Interviewer: What is the target?

Designer: A BolA family transcriptional regulator from Moraxella, possibly just one domain of it. The binder is an antibody Fv. Every structure and outcome here is a computational prediction, and none comes from an assay.

Interviewer: The target sequence is MNSDDLIALLRPHFVDAHIEAVNQGNKFELLIVDNAFEGKRLVARQQMIFALVNEHIQSGAMHALTIHALTPAEYDARKSN

The starting binder is VH: EVKLHQSGAELVNPGASVKISCKAPGYFLRISDTEWVKQRPGHGLEWIGEINEFLDYINYNEKFKDKATFTADTSSNTAYMQLSSLTSDDSAVYYCAKDGLQYWGQGTTVTVSS VL: DIELTQSPSSMYASLGERVTITCKASQDIKNFLNWFQQKPGKSPKTLIYHANILKDGVPSRFSGSGSGQDYSLIISSLEFEDMGIYYCLQNEELPLTFGGGTKLELK

Co-folded model of the target and the binder:
Amino acid sequence: MNSDDLIALLRPHFVDAHIEAVNQGNKFELLIVDNAFEGKRLVARQQMIFALVNEHIQSGAMHALTIHALTPAEYDARKSN
Amino acid sequence: EVKLHQSGAELVNPGASVKISCKAPGYFLRISDTEWVKQRPGHGLEWIGEINEFLDYINYNEKFKDKATFTADTSSNTAYMQLSSLTSDDSAVYYCAKDGLQYWGQGTTVTVSS
Amino acid sequence: DIELTQSPSSMYASLGERVTITCKASQDIKNFLNWFQQKPGKSPKTLIYHANILKDGVPSRFSGSGSGQDYSLIISSLEFEDMGIYYCLQNEELPLTFGGGTKLELK
């Protein structure tokens, strides 16, 4: 499993999201930007992603996953220094 | 290993306040929750609450809502916890932690004199 | 609040022994469970997150298992440096809650 596979797994659930993923072996880092995260605390956003990928963590295809889940407004604020 | 840096030990009088700082290095830790945890000798660990200034929320454990106040300064990558109206029950080691409690500070010992 | 019950509260074990520590949650926490080690005078150190994911830099003799309400931390072959207190934490819902701890001592 690679970063493109992770993006493909997430895309049906986040149709218009901005998604970036990188991996080093089976360790993944994900940036996902979508309005679905509005009003949710960070861990709740992470729970939405873990629900979709848990079987790949269980199988060992994904050993670690760091998740950065933001709204577009939050993402724009982060980019503004 | 990434380490959070907390302010130094405090010896204070009953009724006083203290403010503990927690500085995080690195970009991704800056946008993660800052969790605050209390440990008294023989009492294990208690979650005080969390702050995320970037995402603009604070959640207090109900047990501590009248004791602790969280602030943060994202420009300096520093979170703060103020403890007010100190009593001997507030004597403890206080930890900050980030990214779902995956990274911990070294702890700040607060001693409230008798 | 979600209660976490750790067992045992303390134990003695010999070098090379397999050690199992359990954590039972009062409700399904969907694998949102962390394990920490704390040595005397030190801050907690994260070993495992999301029930079974080993944090980088943690020795492979540590593993986590379980689901739903029942979780375990396993040390496959105890080493001297593994002495300390082990805690579980749930981060499925607020308030975050810790288990009572398991003190692990050399026999």

Where do they meet?

Designer: H: marks the heavy chain and L: the light, and unprefixed residues are the target's. Numbering is sequential along each chain. The site is largely helical. Heavy-chain loops cover L42, E74 and R78, light-chain loops cover Q47, F50 and I57, and both chains reach the loop residue R41. The best design so far serves as the template, beginning with this one.

Interviewer: How does L:E92K, in CDR-L3, compare with the template?

Designer: It probably matches it, so the template stays. Both residues hydrogen-bond to Q47 through their backbone, which may be why reversing the side chain's charge matters so little.

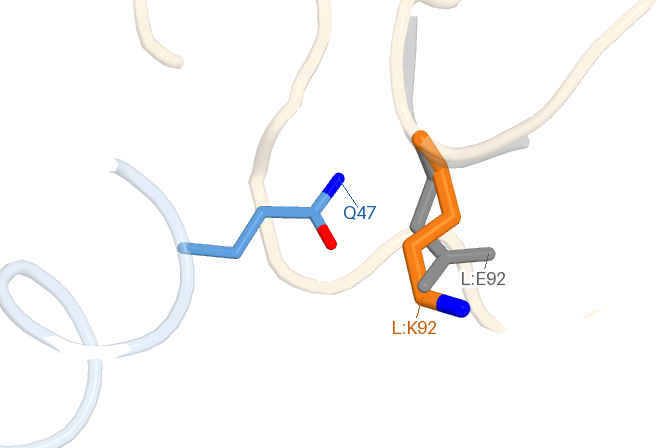
L:E92K beside Q47, with the old side chain gray, the new one orange and target residues blue. Only one of the repeated predictions is pictured each time, with dashes for its possible hydrogen bonds; the text goes by what most predictions agree on, which may be fewer bonds.

Interviewer: How does the binder fare following H:F28L, in CDR-H1?

Designer: It is predicted to bind comparably, and the edit is not kept. The phenylalanine rests against E29 and H68, while leucine makes no lasting contact. That patch seems to contribute little.

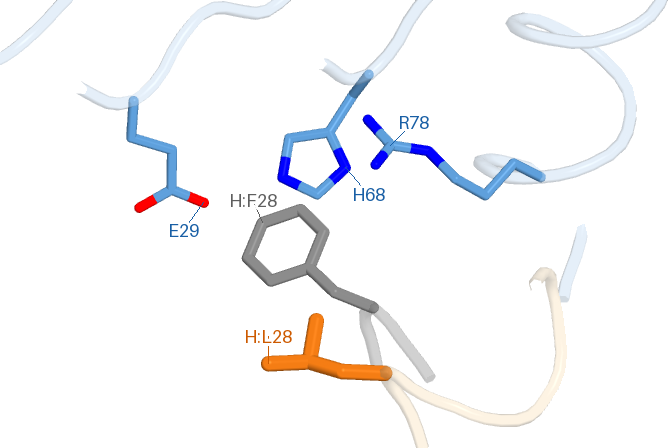
H:F28L with E29, H68 and R78.

Interviewer: How does H:E35D change affinity?

Designer: It probably leaves it unchanged, so the template stands. Neither acid at this CDR-H1 position holds on to the target. H:I31 gains a contact with R78, to no evident benefit.

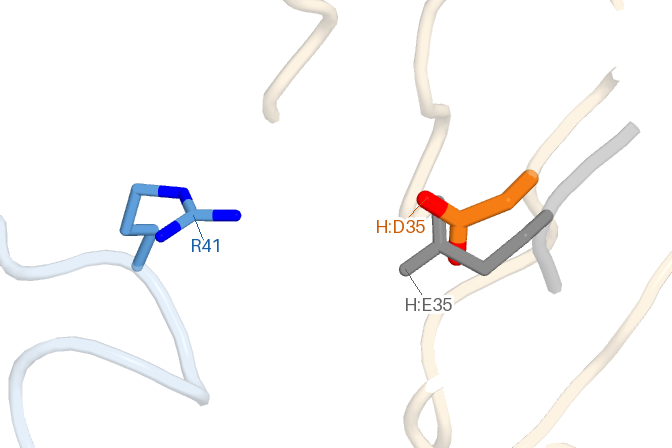
H:E35D with R41.

Interviewer: Is binding preserved, improved or reduced with H:Y27D/H:F54W/H:Y57R?

Designer: Greatly reduced, the prediction says, and the design is dropped. In the template, H:Y27 hydrogen-bonds to R78, H:F54 lies against E74 and R78, and H:Y57 touches R41 and bonds to the L42 backbone. The variant has no reliable placement on the target. An arginine near R41 could be repelled, but three aromatics change together, so none can be singled out.

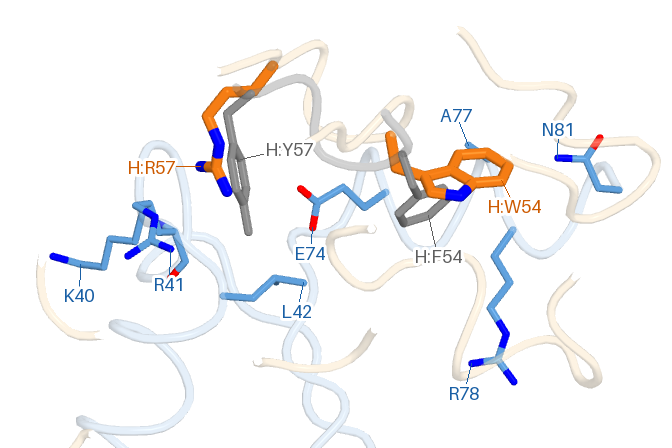
H:F54W and H:Y57R with R41, L42, E74 and R78.

Interviewer: Which binds more strongly, L:L94D or the template?

Designer: The template is predicted to, by a wide margin, and it stays. This CDR-L3 leucine leans on R41, and with aspartate the binding mode becomes uncertain. An acid beside an arginine sounds attractive, but arginine also offers a hydrocarbon stem and a flat face. I infer that leucine's size and nonpolar shape suit those surfaces.

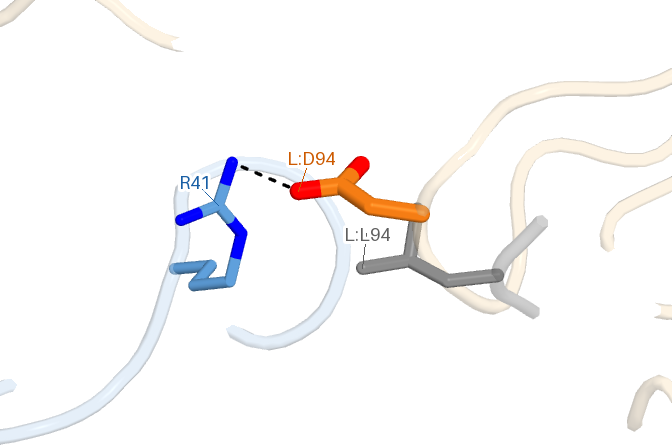
L:L94D with R41.

Interviewer: Weaker or stronger with H:F28L/H:G100N/L:K55A?

Designer: Neither, in the prediction, so nothing is carried forward. H:L28 again gives up E29 and H68, and H:L55 loses R45. H:100 in CDR-H3 and L:55 in CDR-L2 have no persistent target contact before or after.

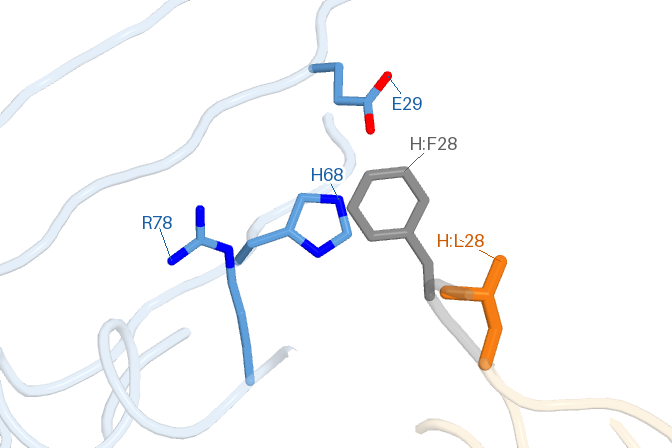
H:F28L with E29, H68 and R78.

Interviewer: How does H:I31Y/H:G100N measure up?

Designer: It probably outperforms the template, and replaces it. In CDR-H1, the isoleucine only grazes L42, H68 and R78, whereas tyrosine settles against R78. An aromatic ring is a natural partner for an arginine. H:N100 now reaches V43, and L:N91 gains both V43 and a hydrogen bond to R41. Meanwhile H:L55 loses R45 and L:H50 loses its bond to N54. H:G100N brought no gain in the previous design, but neither edit appears alone, so the credit belongs to the pair.

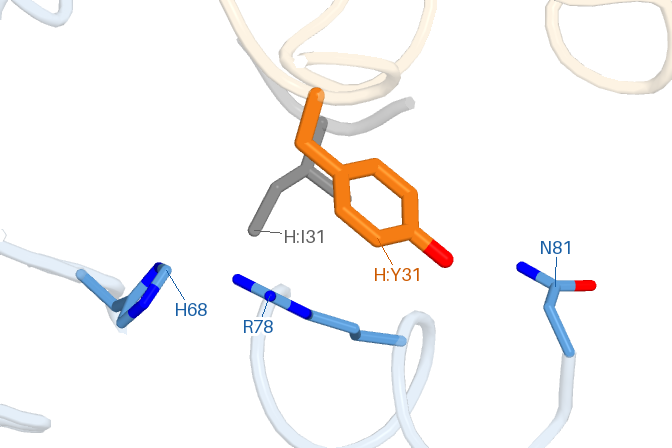
H:I31Y with H68, R78 and N81.

Interviewer: And how does the binder compare following L:F32H/L:L94Y?

Designer: It is expected to bind far worse, and both edits are discarded. Histidine in CDR-L1 keeps the phenylalanine's contact with Q47. Tyrosine still lies against R41 and adds a hydrogen bond to it. L:N91 trades its V43 contact for a backbone bond to Q47. These contacts don't explain so large a drop, though they show that extra hydrogen bonds need not mean a better design.

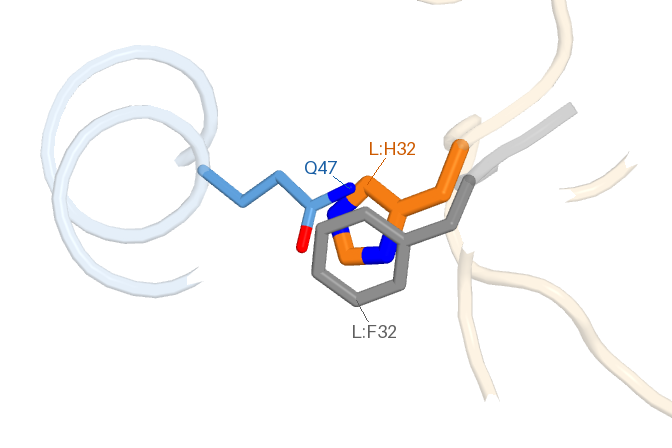
L:F32H beside Q47.

Interviewer: What does H:S32F/H:L55R/L:L94R do to affinity?

Designer: It probably lowers it sharply, so the template holds. H:S32 only brushes L42, H:L55 sits against L42 and E74, and L:L94 against R41. The variant finds no dependable position. Swapping two leucines for arginines brings positive charge toward R41, and phenylalanine may crowd L42, but their effects can't be separated.

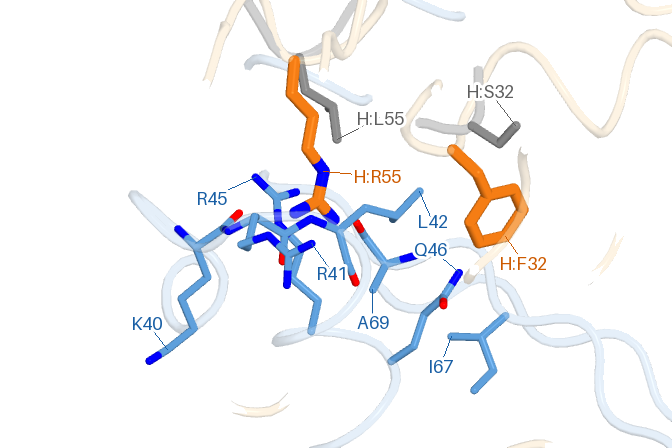
H:L55R and H:S32F with R41, L42, R45 and Q46, the variant laid onto the template's pose.

Interviewer: With H:D33F/L:L94W, is binding preserved, improved or reduced?

Designer: Predicted binding is much reduced, and the template is unchanged. H:D33, in CDR-H1, sits at the fringe of R41, L42 and V43, and L:L94 touches R41. With large rings at both, no clear complex emerges. There may be too little room around R41, and losing a nearby acid could also hurt.

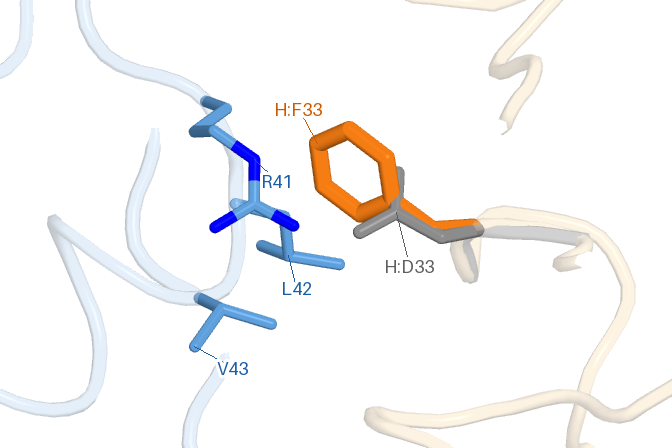
H:D33F with R41, L42 and V43, the variant laid onto the template's pose.

Interviewer: Rank L:L96K against the template.

Designer: The template appears far stronger and is retained. This CDR-L3 leucine makes only glancing contact with R41, yet lysine alone leaves the docking unresolved. A positive charge close to R41 is a plausible cause. The position also usually lies where the two antibody chains meet, so a charge could unsettle their pairing.

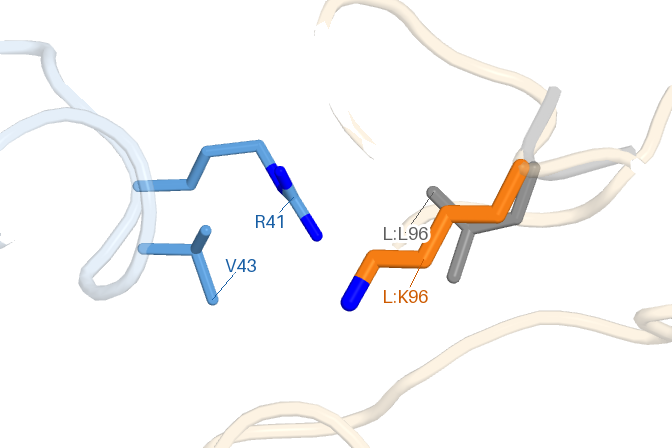
L:L96K with R41 and V43, the variant laid onto the template's pose.

Interviewer: Is H:E50Y/L:Y49L weaker or stronger?

Designer: Much weaker, as modelled, and it is set aside. H:E50 in CDR-H2 forms a salt bridge with R41, and the framework residue L:Y49 lies against F50. The edits remove the charge from one and the ring from the other, and the variant has no trustworthy placement. Either loss could be responsible.

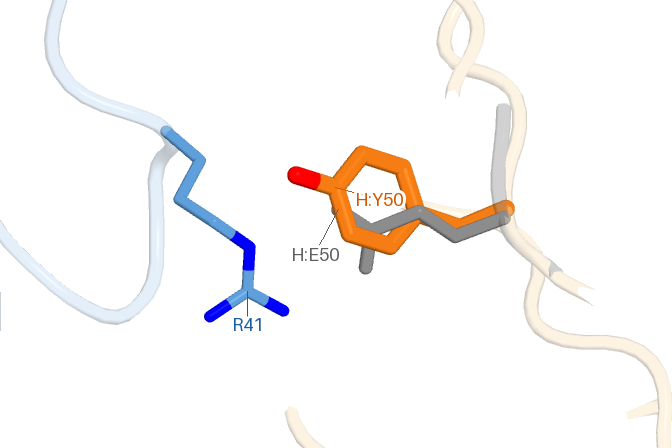
H:E50Y with R41, the variant laid onto the template's pose.

Interviewer: How does H:Y57T/L:N31G/L:E92K affect the binder?

Designer: It probably outperforms the template, and all three edits carry forward. Threonine in CDR-H2 gives up the tyrosine's contacts with R41 and the L42 backbone. L:31 and L:92, neither steadily engaged in the template, now just skim Q47 and R41 respectively. The binder also shifts: H:D99 hydrogen-bonds to Q46, the L:K30 backbone bonds to Q47, and L:F32 reaches A44. The gain may come from this reseating against the helix. L:E92K was neutral alone on the starting design, and the other two edits are never isolated.

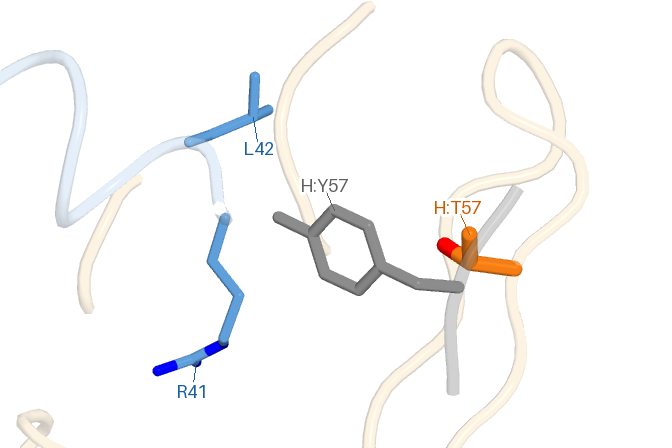
H:Y57T with R41 and L42.

Interviewer: Following H:Y31I/L:G31N/L:I53L, how does it bind?

Designer: Far worse, by prediction, so the template remains. Two of these edits restore starting residues. H:I31 lacks the tyrosine's contact with R78 and only grazes L42 and L70, while L:N31 brushes N54 and Q58 rather than Q47. In CDR-L2, leucine keeps the isoleucine's F50 and I57 contacts and adds H63.

The binder shifts again. H:Y27 gains R78, H:F28 gains H68 and H:D33 forms a salt bridge with R41. But H:F54 loses R78, H:L55 loses E74 and L:K30 loses its bond to Q47. This suggests the previous seating is preferable, without showing which edit disturbs it.

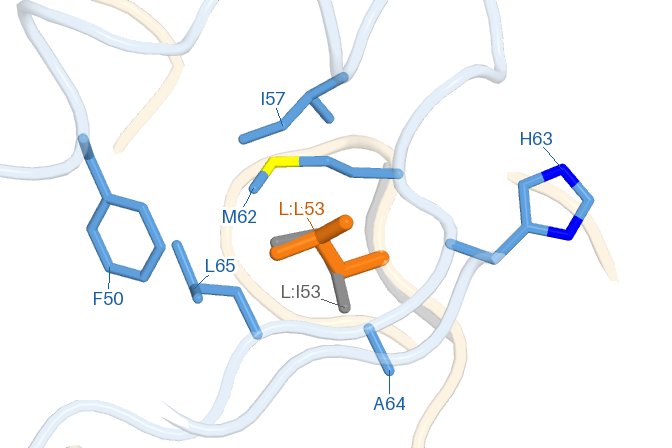
L:I53L with F50, I57 and H63, the template laid onto the new pose.

Interviewer: How does L:F32L change affinity?

Designer: It probably raises it, and this becomes the template. The phenylalanine contacts V43, A44 and Q47. Leucine keeps V43 and Q47 but lets go of A44, and L:N52 gains a hydrogen bond to Q58. As this is a lone edit, the gain is its own. A smaller, branched nonpolar side chain may fit the helix better than a ring, letting CDR-L2 settle nearby.

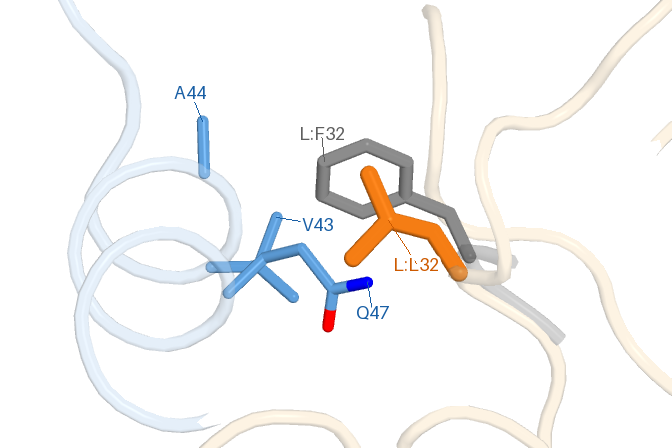
L:F32L with V43, A44 and Q47.

Interviewer: Which design is best overall?

Designer: That one, which carries H:I31Y/H:Y57T/H:G100N/L:N31G/L:F32L/L:E92K. It is predicted to bind far better than the start, with a confidently modelled interface. Its sequence is VH: EVKLHQSGAELVNPGASVKISCKAPGYFLRYSDTEWVKQRPGHGLEWIGEINEFLDTINYNEKFKDKATFTADTSSNTAYMQLSSLTSDDSAVYYCAKDNLQYWGQGTTVTVSS VL: DIELTQSPSSMYASLGERVTITCKASQDIKGLLNWFQQKPGKSPKTLIYHANILKDGVPSRFSGSGSGQDYSLIISSLEFEDMGIYYCLQNKELPLTFGGGTKLELK

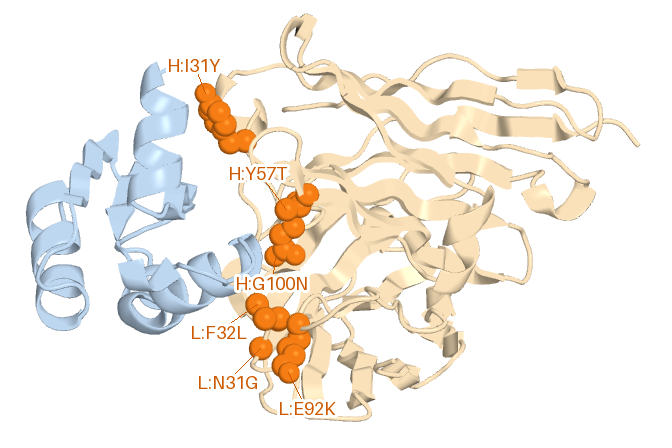
The whole final complex, target pale blue and binder pale orange, with side chains that differ from the start as orange spheres.

Interviewer: So what does this target want from a binder?

Designer: Around R41, the predictions favor an acid at H:50, a hydrogen-bonding asparagine at L:91, and leucines at L:94 and L:96. At the helix bearing E74 and R78, they favor aromatics at H:31 and H:54, with leucine at H:55 spanning L42 and E74.

Along V43, Q46 and Q47, they favor a compact nonpolar residue at L:32 and polar partners at H:99, H:100 and L:50, plus the backbone of L:30. L:Y49 and L:I53 cover F50, L:N52 bonds to N54 and Q58, and L:D56 pairs with K27. Many of these preferences rest on modelled contacts or grouped edits, whereas L:32, L:94 and L:96 have single-edit support.

The ring at H:28 and the charge at L:92 appear to matter little. The predictions argue against lysine at L:96, against added bulk near R41, and against replacing L:L94: every design that does so fares far worse, whether the newcomer is acidic, basic or aromatic.